Fitting a nanobody to an NTP transferase domain

This site poses a problem of mixed chemistry: its helices, strands and loops present oily side chains right beside polar groups. A binder must cover the former without leaving the latter buried and short of hydrogen-bond partners. The target is an NTP transferase domain-containing protein from the Bacteroidota/Chlorobiota group, and the binder is a 116-residue nanobody.

Target sequence: MKAQTGVVILAGGRSERMKYPKCYLQIRGQTFAEAIATAYADAGFPAVGLVIRREYTSGEWEQHFQTVMTRLAFAHILDTDAGRFYSVRSGLTTFADADFCFIHNVDNPVISTTTIQTLWQNRAMNGYTECRHKGRGGHPILLSRPVIHRIIEMKQTECNLRDVLRGFAKNTVNVDSADVLRNINTADDYRHLVDSYNP

Starting nanobody: EVQLQASGGGLVQAGGSLRLSCAASRSFSRILAMGWYRQAPGKQRELVASIYNNGVMIYPDSVKGRFAISRDNAENTVYLQMNSLKPEDTAVYYCNTRTLWGTEFWGQGTQVTVSS

Predicted structure:
């Protein structure tokens, strides 16, 4: 039996460089949020939550949000201008009793089940695990319960997640896939991604 | 164990309304979402409405604007208000609950028949 393990997809950013919510950009017929959730479910982790800004759940985005939610276990809707730490803490509150939780940035939409399973197999019991490809770090990270609890219990809302994680042991796994370093931040990044699947 | 008791089905003319209810046998803090699904003969079961413990509600396009899900936490009950009913809404309607970790509990179906 697998331990109770959640997945938090971070989509709380404003996407100012893209001028479009990244979670709704599409690759191979799925939105980024759906593609990520599907990869985790296929790897055996179907408890996937999304942290998303309220403005992207209504109006012109409502149909996109409804579609994405058919694939997700939960959405945590942000009403404030959130930093990364606040988004992570918000998403983790749903998984407060989890043994582990993956944190996955929506701007990194491609991940294989092999990479997910490698992180899982190398999970830290009292710390966290991250990927590397050719010496560079990436997403996702896999948090243990002590780390989840520390983040949830912090009263501060504006701090640096990296500083909090420094207090914990880090496992590092090396993966062959460069996809863990592929972040989609600009329209050119997106076009290149789409062209790689529609040559 | 959670037992789900669904009621409120029946025969109604097109354009009419029905209200389905589904009572859970006990309060269950691990329930993440409650919902309604339907299955017409020869078709797969499909989502009709879902409501999460944080108030997020999900409706497919086929029922959006006509159906409304709600819940009464004090009574451990979820409701489906069905307005402007059409013959294509004819189906057996099932309520379910889902935990965060994917465990589901299903109620007995209740027949809804919409005559032209």
């Amino acid at each position: 039996m697998k331990a109770q393990t959640g997945v938090v997809i971070l989509a709380g950013g404003r996407s100012e460089r893209m001028k479009y919510p990244k979670c709704y950009l599409q690759i191979r017929g799925q939105t980024f949020a759906e593609a990520i959730a599907t990869a985790y479910a296929d790897a055996g982790f179907p408890a996937v939550g999304l942290v998303i800004r309220r403005e992207y759940t209504s109006g012109e985005w409502e149909q996109h949000f409804q579609t994405v939610m058919t694939r997700l276990a939960f959405a945590h809707i942000l009403d404030t201008d959130a930093g990364r730490f606040y988004s992570v803490r918000s998403g983790l509150t749903t998984f407060a009793d989890a043994d582990f939780c993956f944190i996955h940035n929506v701007d990194n939409p491609v991940i294989s089940t092999t990479t997910i399973q490698t992180l899982w197999q190398n999970r830290a019991m009292n710390g966290y695990t991250e990927c590397r490809h050719k010496g560079r770090g990436g997403h996702p990270i896999l948090l243990s319960r002590p780390v989840i609890h520390r983040i949830i219990e912090m009263k501060q809302t504006e701090c640096n997640l990296r500083d909090v994680l420094r207090g914990f042991a880090k496992n590092t796994v090396n993966v062959d896939s460069a996809d863990v370093l592929r972040n989609i931040n600009t329209a050119d990044d997106y076009r290149h991604l789409v062209d790689s699947y529609n040559p | 164990e959670v037992q789900l008791q669904a009621s409120g089905g029946g025969l109604v003319q097109a354009g009419g309304s029905l209200r389905l209810s589904c009572a859970a046998s006990r309060s269950f803090s691990r329930i993440l979402a409650m919902g309604w699904y339907r299955q017409a003969p020869g078709k797969q079961r499909e989502l009709v409405a879902s409501i999460y413990n944080n108030g997020v509600m999900i409706y497919p396009d086929s029922v959006k604007g006509r159906f409304a899900i709600s819940r009464d936490n004090a009574e451990n009950t979820v409701y489906l208000q069905m307005n402007s009913l059409k013959p294509e809404d004819t189906a057996v309607y099932y309520c379910n609950t889902r935990t965060l970790w994917g465990t589901e509990f299903w109620g007995q179906g209740t027949q809804v028949t919409v005559s032209s």

All structures and outcomes here are computed predictions, and none has been confirmed by experiment. Numbering runs sequentially along each chain and follows no antibody scheme. Residues belong to the binder unless marked as the target's. Each variant is built from and compared with the baseline, the best design up to that point.

Variant 1. Problem: The swaps are R30→F, N54→Y and R98→Y. R30 has no lasting contact, R98 grazes target A73, and N54 rests on target F74 while hydrogen-bonding to the backbone of target A75. What happens to engagement? Solution: It is predicted to be much weaker, and the baseline stays. No reliable pose emerges. Tyrosine may be too long to reproduce N54's bond, though any of these new rings could be responsible.

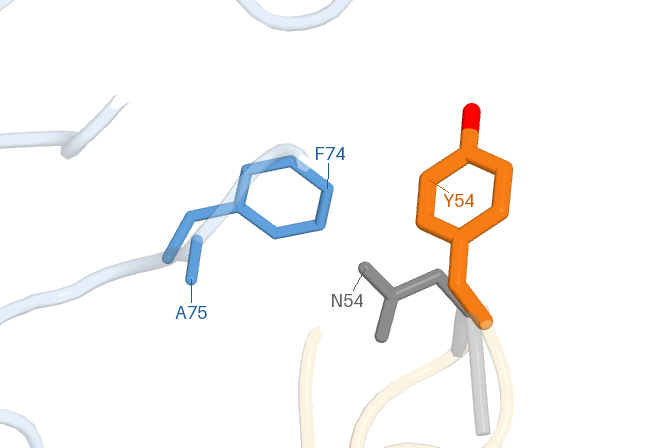
N54→Y near target F74 and A75, laid onto the baseline pose, with the old side chain gray, the new one orange and target residues blue. Throughout, dashed lines are the polar contacts of just the one model drawn; some don't hold up in repeat predictions, and the text doesn't count them.

Variant 2. Problem: Y52 lies against target M69 and F74 and bonds to the backbone of target L72. Y59's backbone bonds to target Q66, and L100 contacts target T94 and F95. Do Y52→M, Y59→N and L100→Y compromise binding? Solution: Yes, predicted binding falls, so the baseline stands. The binder's placement becomes uncertain. Methionine lacks tyrosine's ring and hydroxyl, a plausible but unisolated cause.

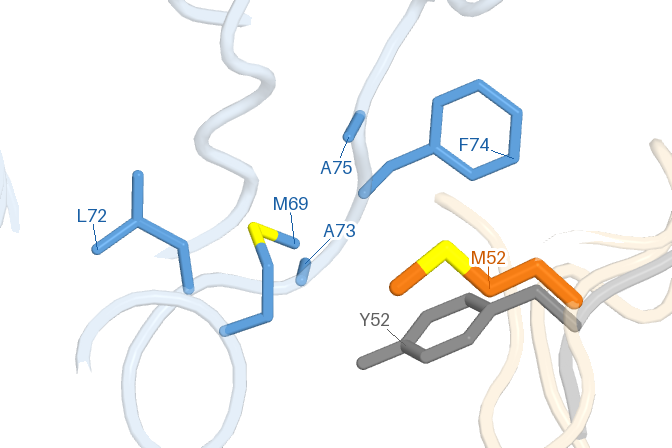
Y52→M beside target M69 and L72 through A75.

Variant 3. Problem: L32 sits against target A73 and F74, near Y52's contacts with target M69, L72 and F74. The claim is that L32→Y with Y52→N would impair recognition. True? Solution: True, according to the prediction, and the baseline is kept. Y32 only grazes target A73, and N52 only brushes target A73, F74 and A75. Asparagine is probably too short to replace Y52, and the ring at 32 does not appear to compensate.

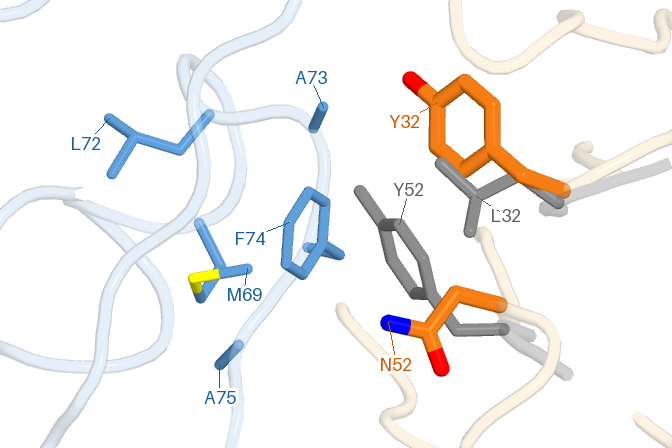
Y52→N and L32→Y with target M69 and L72 through A75.

Variant 4. Problem: Y52 reaches target M69, L72 and F74, while V56 nestles against target F65 and I77. Do Y52→V and V56→R weaken or strengthen the association? Solution: They greatly weaken the modelled association, and both are dropped. No dependable pose is found. Valine cannot supply Y52's hydrogen bond, and arginine brings a charge to an oily patch; either could explain the loss.

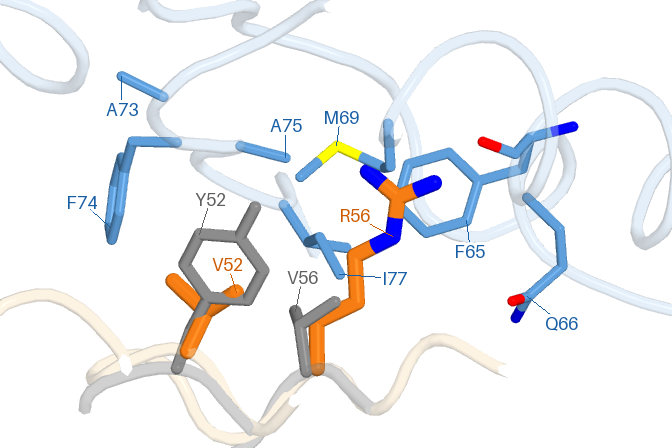
Y52→V and V56→R laid onto the baseline pose, near target F65, M69, F74 and I77.

Variant 5. Problem: I58 leans on target Q66 and M69. W101 spreads across target Q4, T5, G6, A47, F95 and A98. Do I58→Q and W101→S weaken binding? Solution: Yes, predicted binding drops sharply, leaving the baseline in place. The complex has no trustworthy arrangement. Serine probably leaves the broad surface under tryptophan uncovered, although a polar residue at 58 may also cost something.

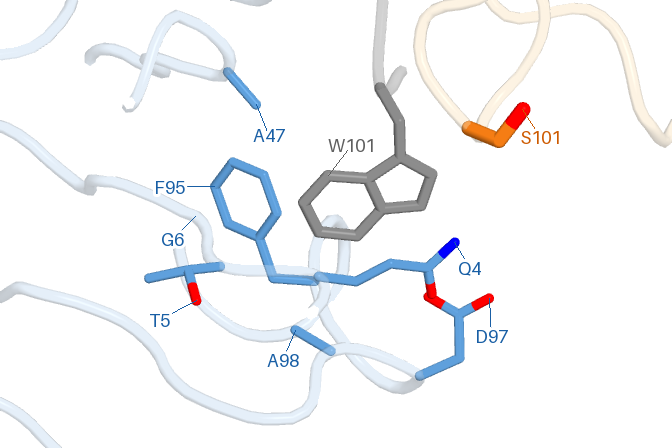
W101→S laid onto the baseline pose, near target Q4, T5, G6, A47, F95 and A98.

Variant 6. Problem: L32 contacts target A73 and F74, Y52 target M69, L72 and F74, and L100 target T94 and F95. Predict the consequence of L32→E, Y52→N and L100→F. Solution: Engagement is probably much weaker, and the baseline remains. The pose is unresolved. This is a larger loss than in variant 3, which also has N52, suggesting that the charge at 32 or the bulk at 100 adds a penalty.

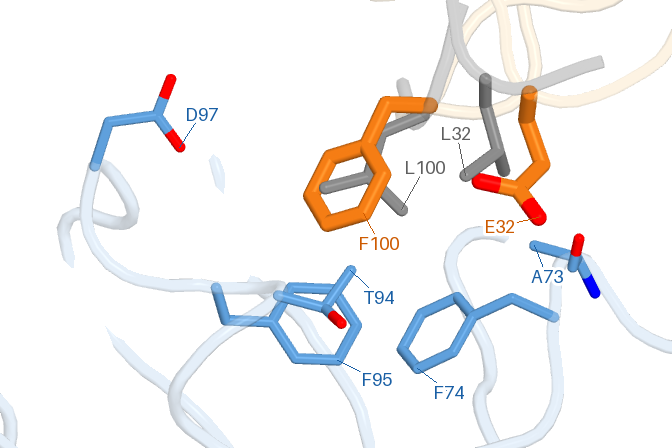
L100→F and L32→E near target A73, F74, T94 and F95.

Variant 7. Problem: N53 brushes target F74, and M57's backbone bonds to target Q66. Do N53→V and M57→S compromise binding? Solution: No, predicted binding roughly matches the baseline, which is retained. V53 settles against target F74, and S57 keeps the bond, which needs no particular side chain. R30 gains contact with target D97 and Y52 bonds to the backbone of target M69, but K64 loses its salt bridge to target E62. These changes may cancel.

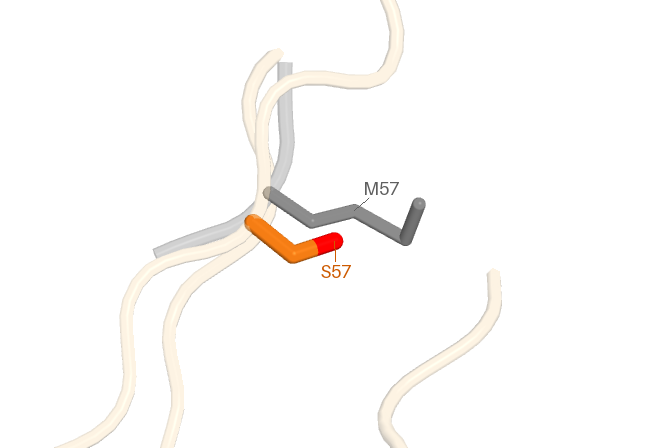
M57→S, with no target residue close enough to be drawn.

Variant 8. Problem: L32 lies against target A73 and F74, A33 has no lasting contact, and M57's backbone bonds to target Q66. Is it true that L32→T, A33→V and M57→L would impair recognition? Solution: Not true; predicted recognition improves, and this becomes the baseline. T32 hydrogen-bonds to the backbone of target A73, V33 stays clear of the target, and L57 keeps the backbone bond. Y52 gains a bond to the backbone of target M69 but loses its packing with target F74, and Y59 loses its bond to target Q66. Threonine's small polar side chain may suit the exposed backbone, though the three swaps cannot be separated.

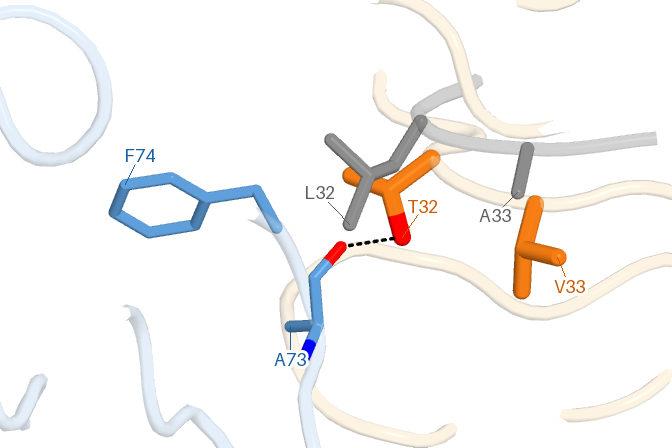
L32→T and A33→V near target A73 and F74.

Variant 9. Problem: F28 makes no lasting contact, and V56 now touches target F65 and M69. Do F28→I and V56→I weaken or strengthen the association? Solution: They strengthen it in the prediction, and both enter the baseline. I56 contacts target F65, M69 and I77, while R30 gains a bond to the backbone of target T94. Isoleucine's extra carbon plausibly fills the oily patch better, though I28, still out of contact, may help indirectly.

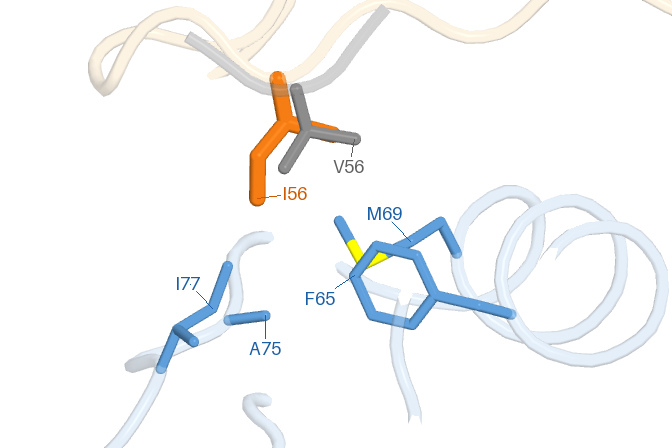
V56→I among target F65, M69, A75 and I77.

Variant 10. Problem: N54 bonds to the backbone of target A75, R98 skims target T70 and L72, and L100 sits against target F74, T94 and F95. Do N54→T, R98→P and L100→V weaken binding? Solution: Yes, the predicted loss is large, so the baseline holds. No convincing pose remains. The shorter side chains at 54 and 100 may miss their partners, and proline may distort CDR3, the third binding loop.

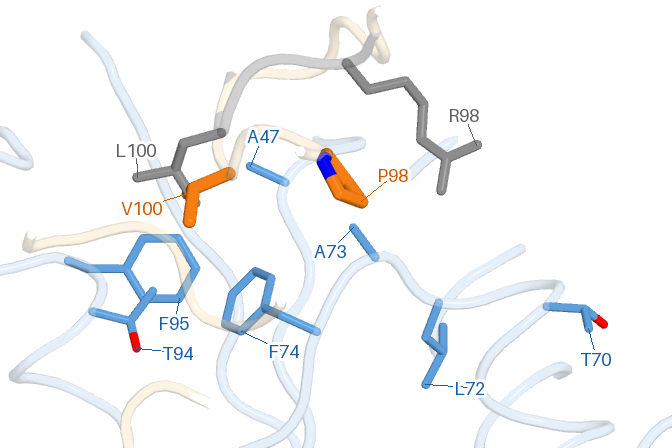
L100→V and R98→P near target T70, L72, F74, T94 and F95.

Variant 11. Problem: In this baseline T32 only grazes target A73, while W101 covers target Q4, T5, A47, F95 and A98. What do T32→A and W101→V do to engagement? Solution: It is expected to be far weaker, and neither swap is kept. The binder cannot be placed reliably. Together with variant 5, this suggests that 101 needs size as well as hydrophobicity, although losing T32's hydroxyl may contribute.

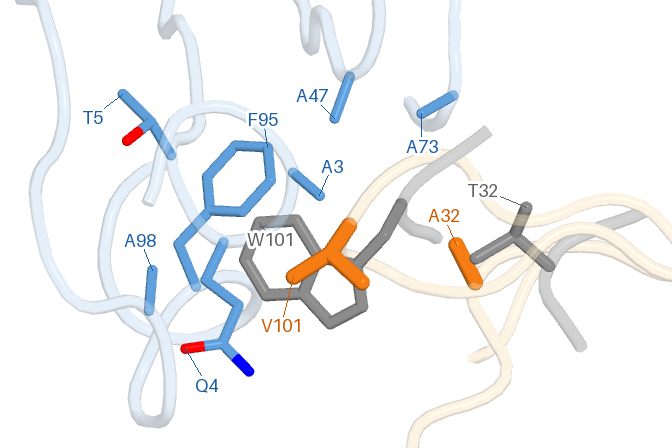
W101→V and T32→A near target Q4, T5, A47, A73, F95 and A98.

Variant 12. Problem: R30 bonds to the backbone of target T94 and forms a salt bridge with target D97. L57 brushes target Q66, and I58 rests on target Q66 and M69. Do R30→T, L57→Y and I58→L compromise binding? Solution: Yes, computed binding declines, and the baseline stays. Y57 and L58 keep their predecessors' contacts, but T30 has no lasting partner. Losing arginine's reach and charge is the likeliest explanation.

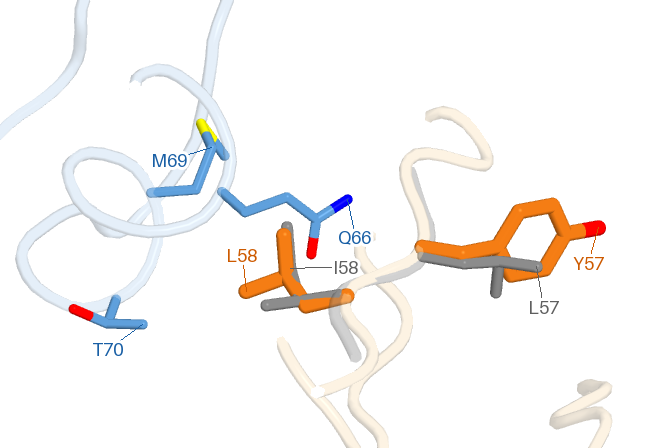
I58→L and L57→Y beside target Q66, M69 and T70.

Variant 13. Problem: N54 bonds to the backbone of target A75, and L100 contacts target F74, T94 and F95. True or false: N54→L with L100→T would impair recognition? Solution: True, predicted recognition suffers badly, and the baseline is unchanged. No credible pose appears. Leucine's side chain cannot hydrogen-bond, and threonine is small and polar for a spot beside phenylalanines, so both positions may be mismatched.

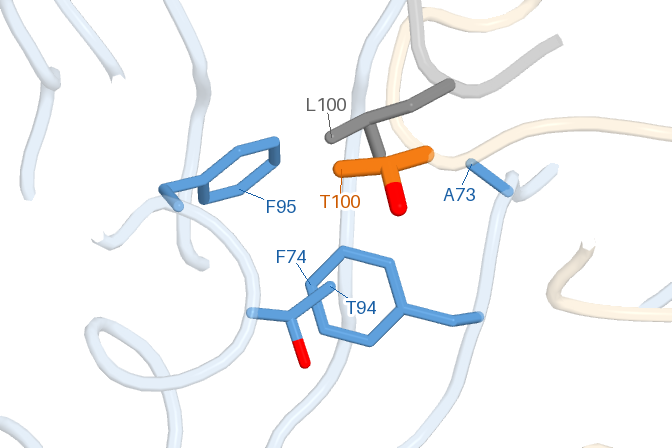
L100→T near target A73, F74, T94 and F95.

Variant 14. Problem: T32 grazes target A73, and L57 grazes target Q66. Y52 bonds to the backbones of target M69 and L72 and lies against target M69, A73 and F74. Do T32→I, Y52→E and L57→K weaken or strengthen the association? Solution: They are predicted to weaken it severely and are discarded. The pose is uncertain. Glutamate at 52 is a likely culprit, since a carboxylate cannot donate hydrogen bonds to backbone carbonyls and is costly to bury.

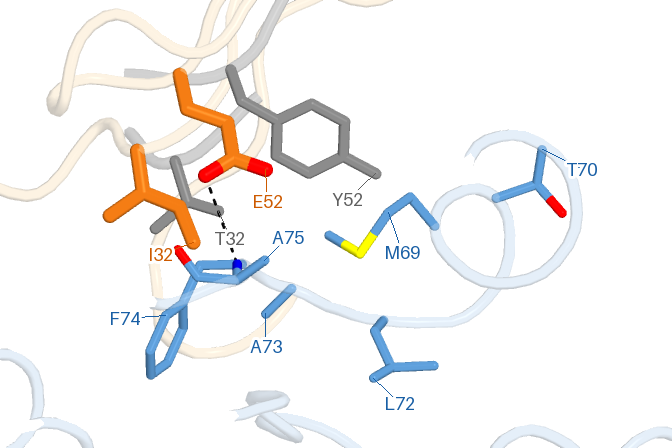
Y52→E and T32→I near target M69, L72, A73 and F74.

Variant 15. Problem: L57 lightly touches target Q66, and I58 contacts target Q66 and M69. Do L57→I and I58→T weaken binding? Solution: Yes, modelled binding is weaker, so the baseline continues. I57 still skims target Q66, and T58 keeps target Q66 but loses target M69. R30's bond to target T94 also disappears. Threonine may offer too little nonpolar surface to reach the methionine.

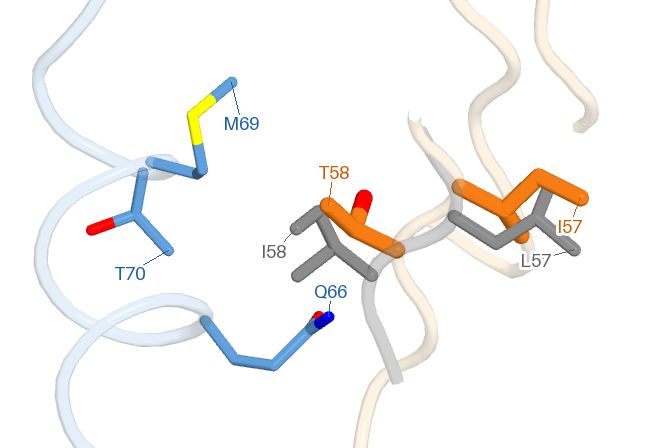
I58→T and L57→I beside target Q66, M69 and T70.

Variant 16. Problem: L57 brushes target Q66, to which Y59's backbone is bonded in this baseline. Predict the effect of L57→Y and Y59→Q. Solution: Engagement is probably weaker, and the baseline is kept. Both new residues bond to target Q66 through their backbones, and I56 gains contact with target A75, but R30 loses its bond to target T94. These mixed changes do not clearly explain the decline.

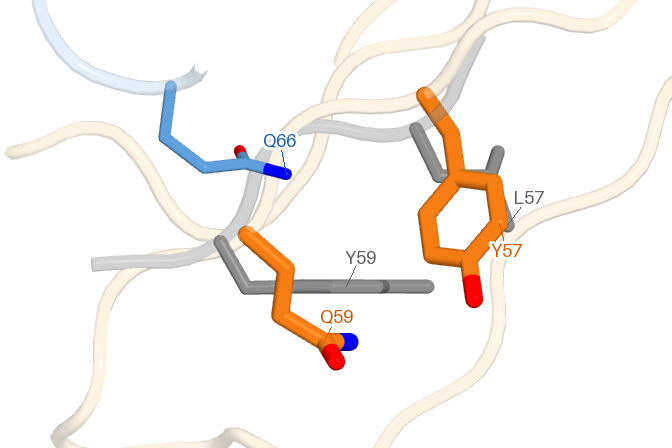
Y59→Q and L57→Y near target Q66.

Variant 17. Problem: Neither I31 nor N53 has a lasting contact with the target. Do I31→V and N53→D compromise binding? Solution: No, predicted binding improves, and both swaps join the baseline. V31 and D53 also stay out of contact, so the contacts cannot explain the gain. An effect on loop shape is possible.

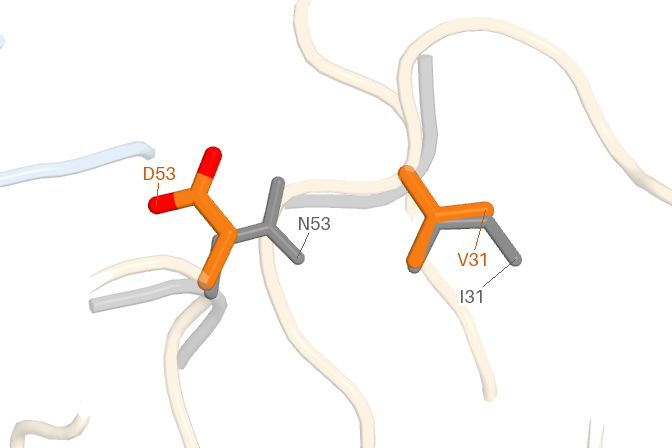
I31→V and N53→D, with no target residue close enough to be drawn.

Variant 18. Problem: Y52 bonds to the backbones of target M69 and L72 and lies against target M69 and A73. I58 contacts target Q66 and M69, and L100 target F74, T94 and F95. Would Y52→T, I58→F and L100→A impair recognition? Solution: Yes, predicted recognition is poorer, and the baseline stands. The binder shifts: T52 loses contact, A100 only skims the surface, and F58 lies against target E62, Q63 and Q66. T32 gains target F74, and L47 and S50 gain target Q66, but N54 loses its bond and I56 leaves target M69 and I77. The new contacts apparently do not make up for those lost.

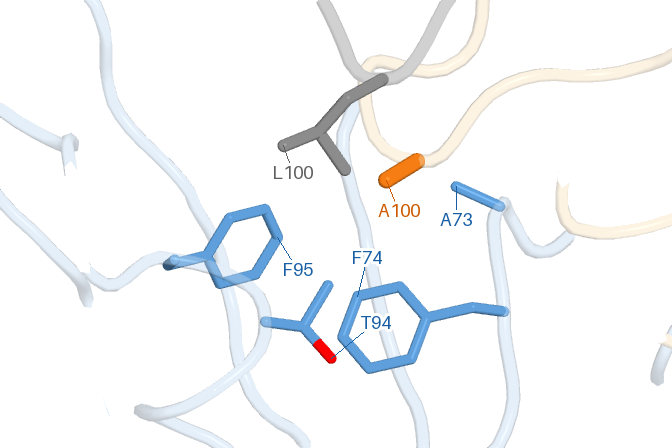
L100→A near target A73, F74, T94 and F95.

The best design overall is variant 17, which carries F28→I, I31→V, L32→T, A33→V, N53→D, V56→I and M57→L. Its interface is confidently modelled, and its predicted binding is far better than that of the start.

Final nanobody: EVQLQASGGGLVQAGGSLRLSCAASRSISRVTVMGWYRQAPGKQRELVASIYDNGILIYPDSVKGRFAISRDNAENTVYLQMNSLKPEDTAVYYCNTRTLWGTEFWGQGTQVTVSS

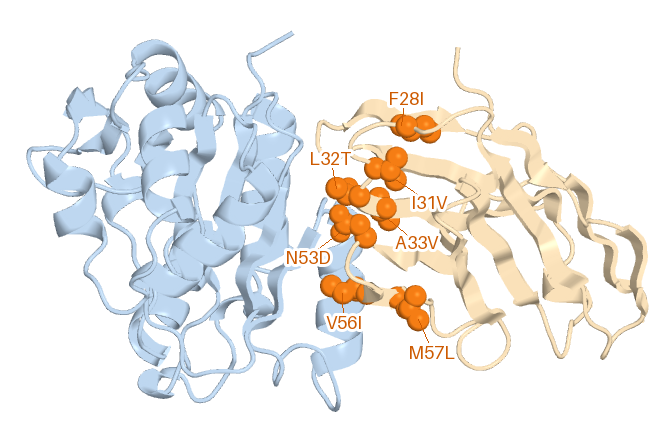
The whole final complex, with the target pale blue, the binder pale orange and the side chains that differ from the start as orange spheres.

What does this target want? Every variant combines swaps, so each preference is an inference. The predictions favor side chains that hydrogen-bond to the exposed backbone from target M69 to A75: tyrosine at 52, asparagine at 54 and threonine at 32, joined in the final design by R98.

They also favor well-fitted nonpolar groups: isoleucine at 56 against target F65, M69 and I77, isoleucine at 58 against target Q66 and M69, leucine at 100 beside target F74, T94 and F95, and broad tryptophan at 101 over target A47, F95 and A98. R30 and K64 supply positive charges for target D97 and E62. Positions 57 and 59 bond to target Q66 through their backbones, yet that does not make their side chains freely exchangeable.

The predictions argue against replacing Y52, N54, L100 or W101, since every variant that does so fares worse. They also discourage putting charged or polar side chains at 56 or 58, and removing the arginine at 30.